Biochemist: This site sets a mixed chemical problem. Greasy residues (I62, V66, F93, I94, V97) sit among small polar serines (S59, S63, S95), with acidic E22 and D58 nearby. A binder has to cover the grease without leaving the polar groups unsatisfied. The target is an anti-sigma factor antagonist from Virgisporangium, possibly one domain of it, and the binder is a nanobody. Residues are numbered sequentially along each chain, not by an antibody scheme.

Target: MEFSITTRRLSGGVVEIVPHGEIDLETAPELRGAVDAAFAADEPALIRVDLSDVVFVDSVGISALVGGYHTAAIRGTRLVVTDPSEFVYKQLFISGVVGLFGSPRPRTPADGDTESPEPVG

Starting nanobody, our first template: QVQLVESGGGLVQPGGSLRLSCAASGFTLSDYIASWVRQAPGEGFEWVSSILPSGIALDGDSAKGRFTTSRDDAKNTLYLQMSNLQPEDTGVYYCATLGYSSRRRPEYSWGQGTQVTVSS

Folding the sequences together gives this model.
């Protein structure tokens, strides 16, 4: 039970959602719920999903973020992602969501690799 | 086991069309995010397009209005229909997939690439 989400309401209408651990089939609904809950009081100006403590994300996790992005966009709120590890950034890049989420930079610069995928990191 | 094989590249004139194919084996393609990525000579990788398991398509700026990404589940194959090709579209086009894994790091695969050359 290492997964958790910290939500902070910052100045300027920013809601910061900080998942900890792995974003996958089991935990993606919790992340989506946190995005939805950001609208519970006031419409935020920005939702920022801080991935600095996320060690793993897969296709289910990315799909949940895309869903959250679309929900926010319907309400006029932008959703961005920040501070992915180099490993997580590769998943975002290969999935095509880097631009959608505000073009986050990995903590260590990295591009996609033409070599074989590394299923074990 | 798991393989992605791109085909359909070649030499075309500006304004021409190509259809790239990516045949997947060893896994069900529609369970994965499936993407086209390209690399021009001497440059880094550029994401072209993706299709999510749900069928939602995401297109890069270079692809909008000219390229269509589709997935044929019966053939387990990803397609990129390219039209109005220009010299700046020249590069190696790769098929890449991202799945889920409950036990290990995200599984992704890359194909060997297929060369597209647009030249008069």

Structural biologist: One caution: every pose, contact and ranking we discuss is computed, and none has been measured at the bench.

Biochemist: Take CDR3 first, where L98 packs on the target's S59, Q91 and I94, and S101 sits near F56 and D58. What is the expected binding outcome of L98→T/S101→E relative to the template?

Structural biologist: Likely improved, by prediction, so this mutant becomes the template. T98 packs on D58 and Q91, and hydrogen-bonds to S95 and, through its backbone, to S59. E101 has no steady contact. The pose shifts too, and Y32 now packs on S59. I infer that threonine's mix of methyl and hydroxyl suits this polar patch, but the two substitutions came together, so neither earns the credit alone.

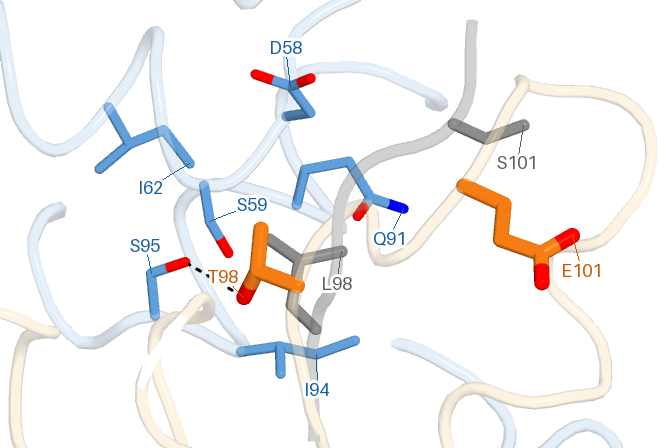
L98→T and S101→E near target residues D58, S59, I62, Q91, I94 and S95, with the old side chains gray, the new ones orange and the target blue. In every panel, a dashed line is a polar contact in that particular model; some don't hold up in repeat predictions, and the text doesn't count them.

Biochemist: T98→S keeps the hydroxyl and drops the methyl. Is it predicted to be the better binder?

Structural biologist: No, predicted worse, and the template stays. S98 still hydrogen-bonds to S59 and S95, but the packing on D58 and Q91 is gone, as is a framework contact between F45 and the target's P117. This is a single substitution, so the drop belongs to it. The likely reason is the missing methyl: polar contacts alone don't make up for lost packing.

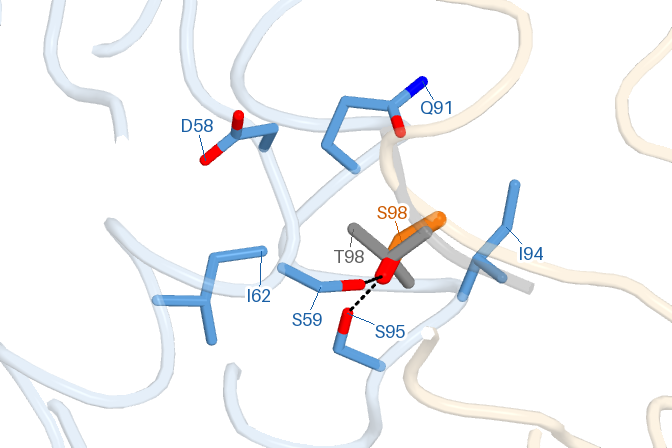
T98→S beside target residues D58, S59, I62, Q91, I94 and S95.

Biochemist: Next, S35→N/R103→M/P106→V. In the template, S35 in CDR1 hydrogen-bonds to the backbone of I94, R103 in CDR3 forms a salt bridge with E22 and packs on F56, and P106 only grazes V120. How does the mutant stack up?

Structural biologist: Far behind the template in the predictions, so it is dropped. The model finds no pose it trusts, so there are no new contacts to read. Methionine has no charge to pair with E22, which plausibly contributes, but the three substitutions can't be separated.

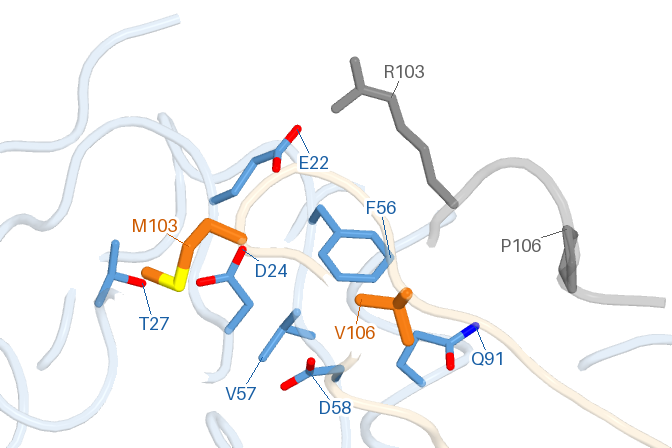
R103→M and P106→V, with the mutant laid onto the earlier design's pose, near target residues E22, D24, T27, F56, V57, D58 and Q91.

Biochemist: I33→Y/S35→G/G99→A changes two CDR1 positions and one in CDR3. I33 packs on S59, I62 and S95, while G99 lies close to D58, S59 and Q91. Should we expect this mutant to bind worse than the template?

Structural biologist: Yes, much worse by prediction, and the template is kept. Y33 holds the old contacts and even adds a hydrogen bond to S63. G35, however, has no side chain to reach the backbone of I94, and A99 touches nothing steadily. The pose shifts, and T98 loses its backbone hydrogen bond to S59. The lost S35 bond is a reasonable suspect, though not an isolated one.

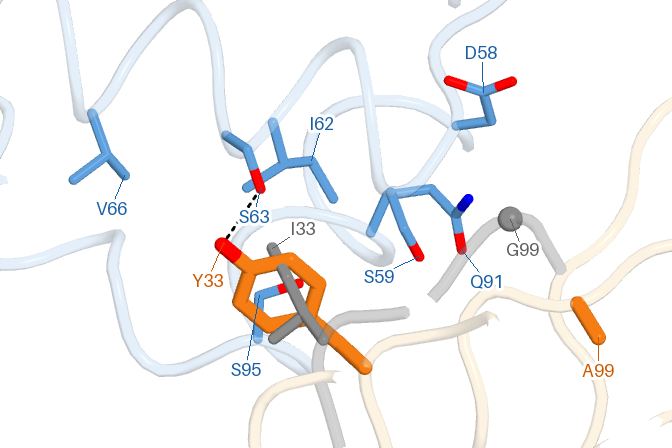
I33→Y and G99→A near target residues D58, S59, I62, S63, V66, Q91 and S95.

Biochemist: Y32→R/L52→V/T98→A/E101→L spans all three CDRs. Y32 packs on S59, L52 on V66, and T98 makes the contacts you described. Does this leave predicted binding unchanged?

Structural biologist: No, it goes down sharply, and the template stands. R32 and V52 make no steady contact, and A98 only brushes S59, I62 and S95. L101 gains a backbone hydrogen bond to S59, but the pose shifts and I33 gives up its contacts with S59 and I62. Alanine is probably too small and too plain to replace T98, though four substitutions share the blame.

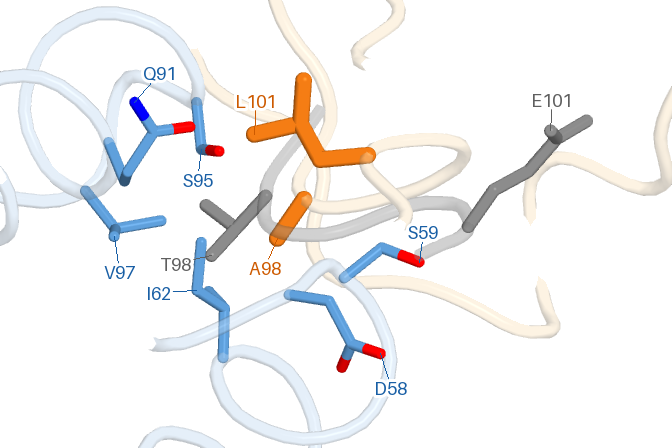
T98→A and E101→L, with the old binder laid onto the new pose, near target residues D58, S59, I62, Q91, S95 and V97.

Biochemist: Y100 in CDR3 currently has no steady target contact. Rate Y100→S: helps, hurts or neutral?

Structural biologist: Helps, according to the model, and it becomes the template. S100 comes only loosely near D58, and F45 loses P117 again. Those contacts don't explain the gain. All they show is that the tyrosine was doing little here, so removing it cost little.

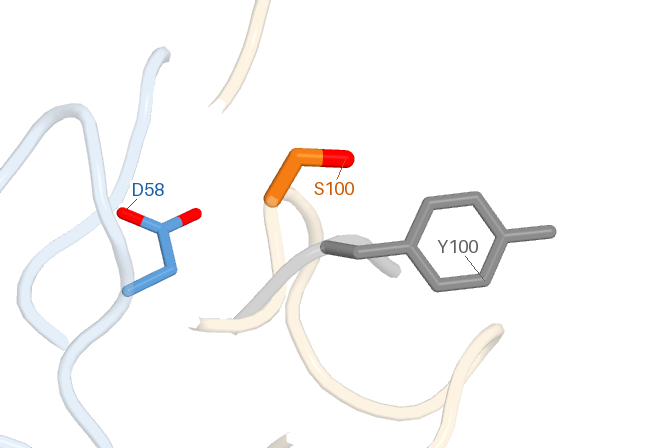
Y100→S near target residue D58.

Biochemist: Y32→A/S50→H/T98→H comes next. S50 in CDR2 hydrogen-bonds to the backbone of S95, Y32 lies lightly against S59, and T98 is still well engaged. What outcome is expected against the template?

Structural biologist: Likely impaired, and by a wide margin in the predictions, so the template remains. No reliable pose emerges, which leaves the new contacts unknown. Histidine is much bulkier than serine or threonine, so crowding at positions 50 and 98 is a fair guess, but nothing separates the three substitutions.

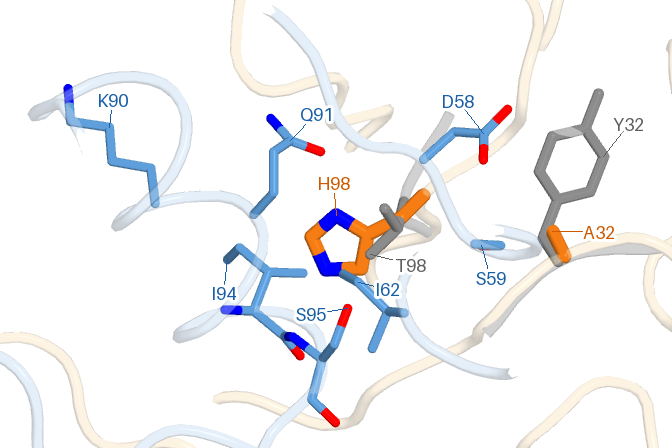
T98→H and Y32→A, with the mutant laid onto the earlier design's pose, near target residues D58, S59, I62, K90, Q91, I94 and S95.

Biochemist: Consider P53→L/T98→L/Y108→T. P53 in CDR2 grazes S63, and Y108 in CDR3 skims K90 and Q91. Is this mutant predicted to be the better binder?

Structural biologist: Yes, predicted better, and it is the new template. L53 packs on S59 and V60, and L98 packs on S59 and Q91. T108 stays a light contact, now near Q91 and I94. L98 gives up threonine's hydrogen bonds, but the backbones of G99 and S100 now bond to S59. Extra greasy contact from L53 may help, though the gain belongs to the set.

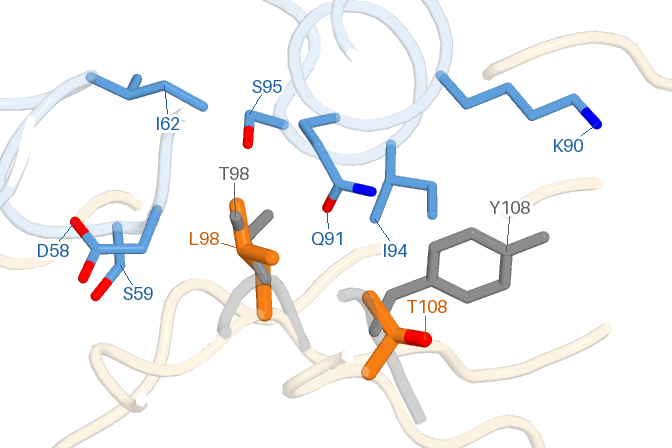
T98→L and Y108→T near target residues D58, S59, I62, K90, Q91, I94 and S95.

Biochemist: E107 in CDR3 has no steady target contact. How does E107→V stack up against the template?

Structural biologist: Behind it, by prediction, so it isn't carried forward. V107 touches nothing steadily either. What changes is nearby: G99 and S100 lose their backbone hydrogen bonds to S59, while I33 gains one. My inference is that the cost is indirect, through the rest of the loop.

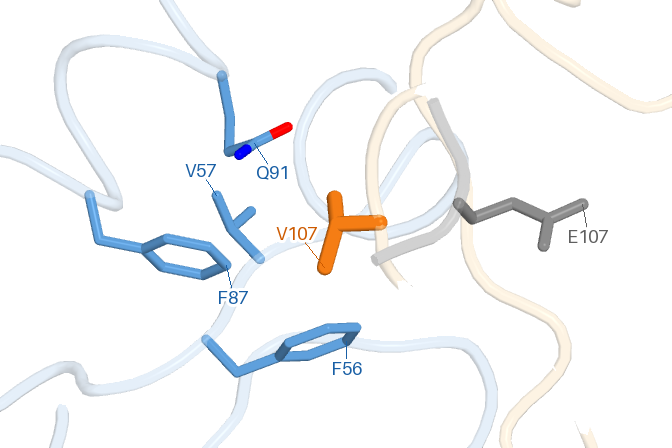
E107→V near target residues F56, V57, F87 and Q91.

Biochemist: E101 hovers near F56 and D58. Should E101→S bind worse than the template?

Structural biologist: No, about the same by prediction, and the template is unchanged. S101 makes no steady contact, and E101 was making only a faint one. An acid beside D58 probably had little to offer, so little is lost.

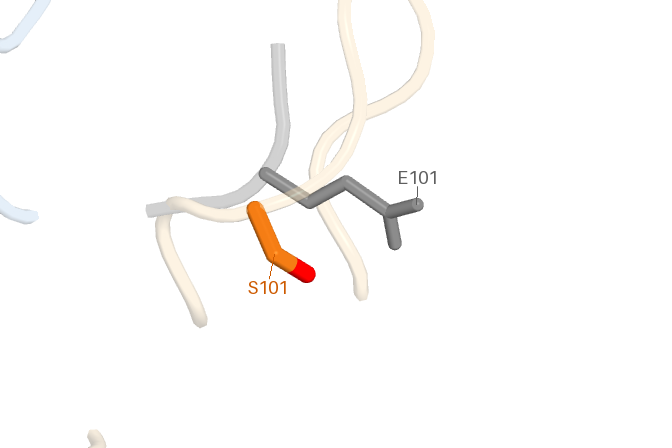
E101→S, where no target residue is close enough to be drawn.

Biochemist: R105→P/E107→V pairs the earlier valine with a change at R105, which lightly touches F56. Does it leave predicted binding unchanged?

Structural biologist: No, it goes down, and the template holds. V107 now packs on F87, but P105 has no steady contact, the pose shifts, L52 leaves V66 and G99 loses its backbone hydrogen bonds to S59. E107→V was already predicted worse alone, so this doesn't show what R105→P does by itself.

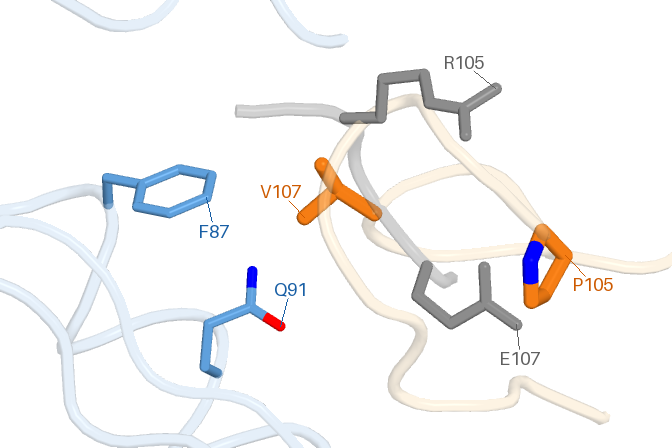
E107→V and R105→P near target residues F87 and Q91.

Biochemist: Rate L53→Y/E101→L/S102→I. L53 packs on S59 and V60, E101 is a light contact, and S102 in CDR3 packs on F56.

Structural biologist: Hurts, badly, in the predictions, so the template stays. There is no dependable pose, and so no new contacts to interpret. Tyrosine is larger than leucine and may not fit where L53 sat, but the other two substitutions could matter as much.

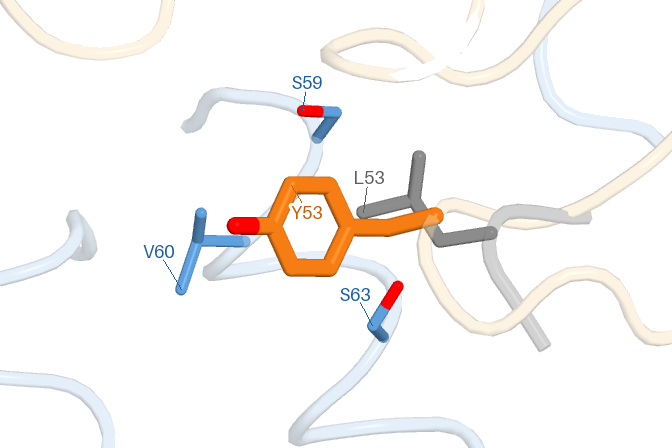
L53→Y near target residues S59, V60 and S63.

Biochemist: I56→L/A57→T/E101→S/E107→V combines two CDR2 positions that have no steady contact with two CDR3 substitutions we've already seen. What is the expected outcome relative to the template?

Structural biologist: Likely improved, and this mutant becomes the template. V107 now packs on F56. S101 makes a backbone hydrogen bond to D58, and S100 hydrogen-bonds to D58 as well. L56 merely grazes H70, and T57 touches nothing. The valine that was predicted to hurt alone sits in a better setting here, plausibly because it has found an aromatic partner. Which substitution makes the difference is unresolved.

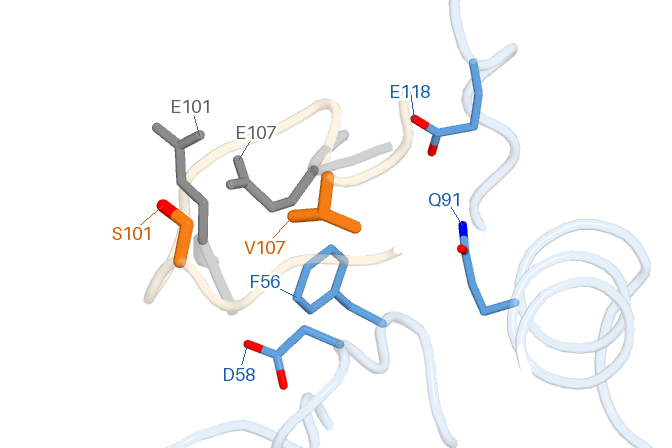
E107→V and E101→S near target residues F56, D58, Q91 and E118.

Biochemist: L58 in CDR2 skims S95, G96 and V97, while the backbone of G99 hydrogen-bonds to S59. Is L58→Y/G99→H predicted to be the better binder?

Structural biologist: No, predicted far worse, and the template is retained. Y58 looks productive, with a hydrogen bond to H70 and packing on the target's L100. But H99 has no steady contact, the G99 bonds to S59 are gone, L98 no longer packs on S59, and F45 leaves F93. A bulky side chain at 99 probably disrupts the close backbone contact, though the pair was tested together.

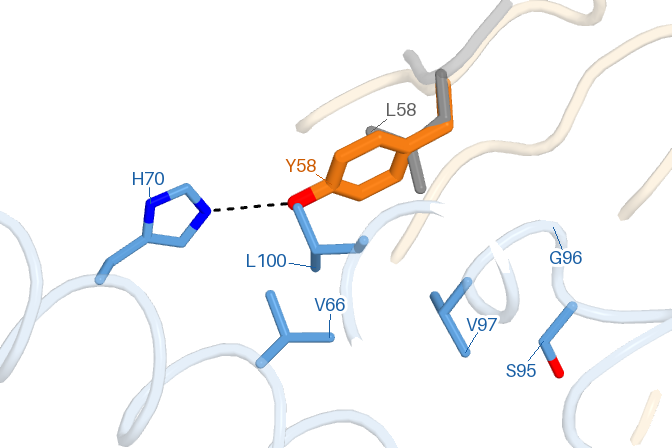
L58→Y near target residues V66, H70, S95, G96, V97 and L100.

Biochemist: S35→Y/S100→R replaces two small polar residues. S35 hydrogen-bonds to the backbone of I94, and S100 bonds to D58 and, through its backbone, to S59. How does the mutant stack up against the template?

Structural biologist: Far behind it, by prediction, so the template stays. The model gives no trustworthy pose. Arginine's charge could in principle suit D58, yet any such benefit doesn't rescue the mutant. Tyrosine's bulk at 35 is a likely problem, but the two effects can't be separated.

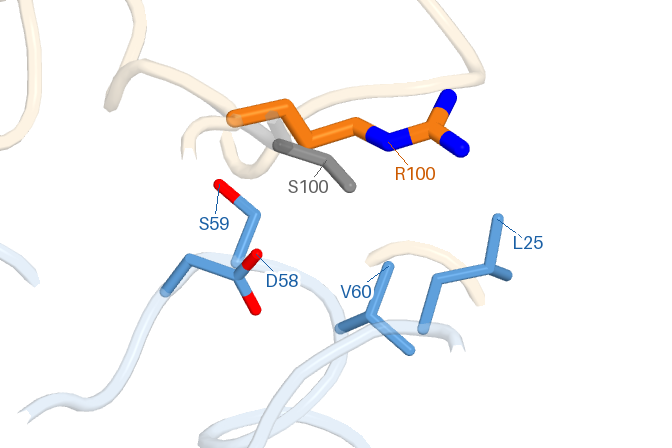
S100→R near target residues L25, D58, S59 and V60.

Biochemist: So which design stands as the overall best?

Structural biologist: The I56→L/A57→T/E101→S/E107→V mutant, predicted far better than the starting nanobody. Positions 98 and 101 have returned to their original L and S, so it differs from the start at 53, 56, 57, 100, 107 and 108.

Final nanobody: QVQLVESGGGLVQPGGSLRLSCAASGFTLSDYIASWVRQAPGEGFEWVSSILLSGLTLDGDSAKGRFTTSRDDAKNTLYLQMSNLQPEDTGVYYCATLGSSSRRRPVTSWGQGTQVTVSS

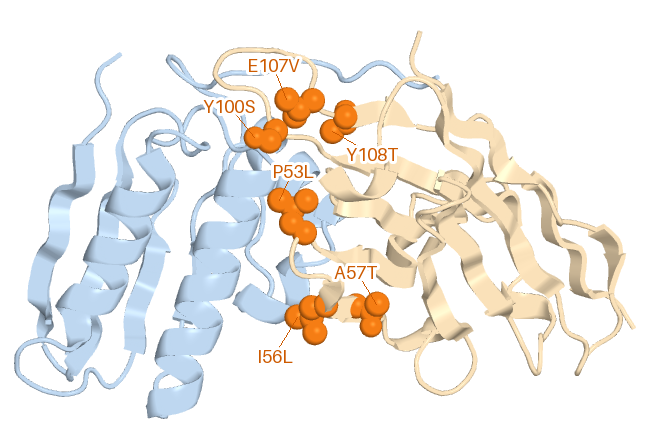
The whole final complex, with the target pale blue, the binder pale orange and the side chains that differ from the start shown as orange spheres.

Biochemist: What does this target want from a binder, then?

Structural biologist: The predictions favor small residues where the binder meets polar groups and backbone. S35 and S50 bond to the backbone around I94 and S95, and every mutant that changed either fell far behind, always alongside other substitutions. G99 bonds to S59 through its backbone, and both mutants with a side chain there also did badly.

Greasy side chains belong around them: I33 on S59, I62 and S95, L52 on V66, L53 on S59, and F45 and W47 on F93. Position 98 needs packing. Leucine or threonine can serve, depending on the surroundings, while serine alone is predicted to cost binding. Alanine and histidine appeared only in poor combinations.

Near D58, S100 and S101 are favored in the final setting, and a glutamate at 101 brings no clear advantage. R105 pairs with E22 and packs on F56, so a positive charge there makes sense, though its value was never isolated. V107 is worth having only when the loop lets it reach F56.

Avoid bulk at 35 and 99, and don't judge a substitution by one attractive new contact. Y33 and Y58 each gained a hydrogen bond in mutants that were still predicted to be much worse.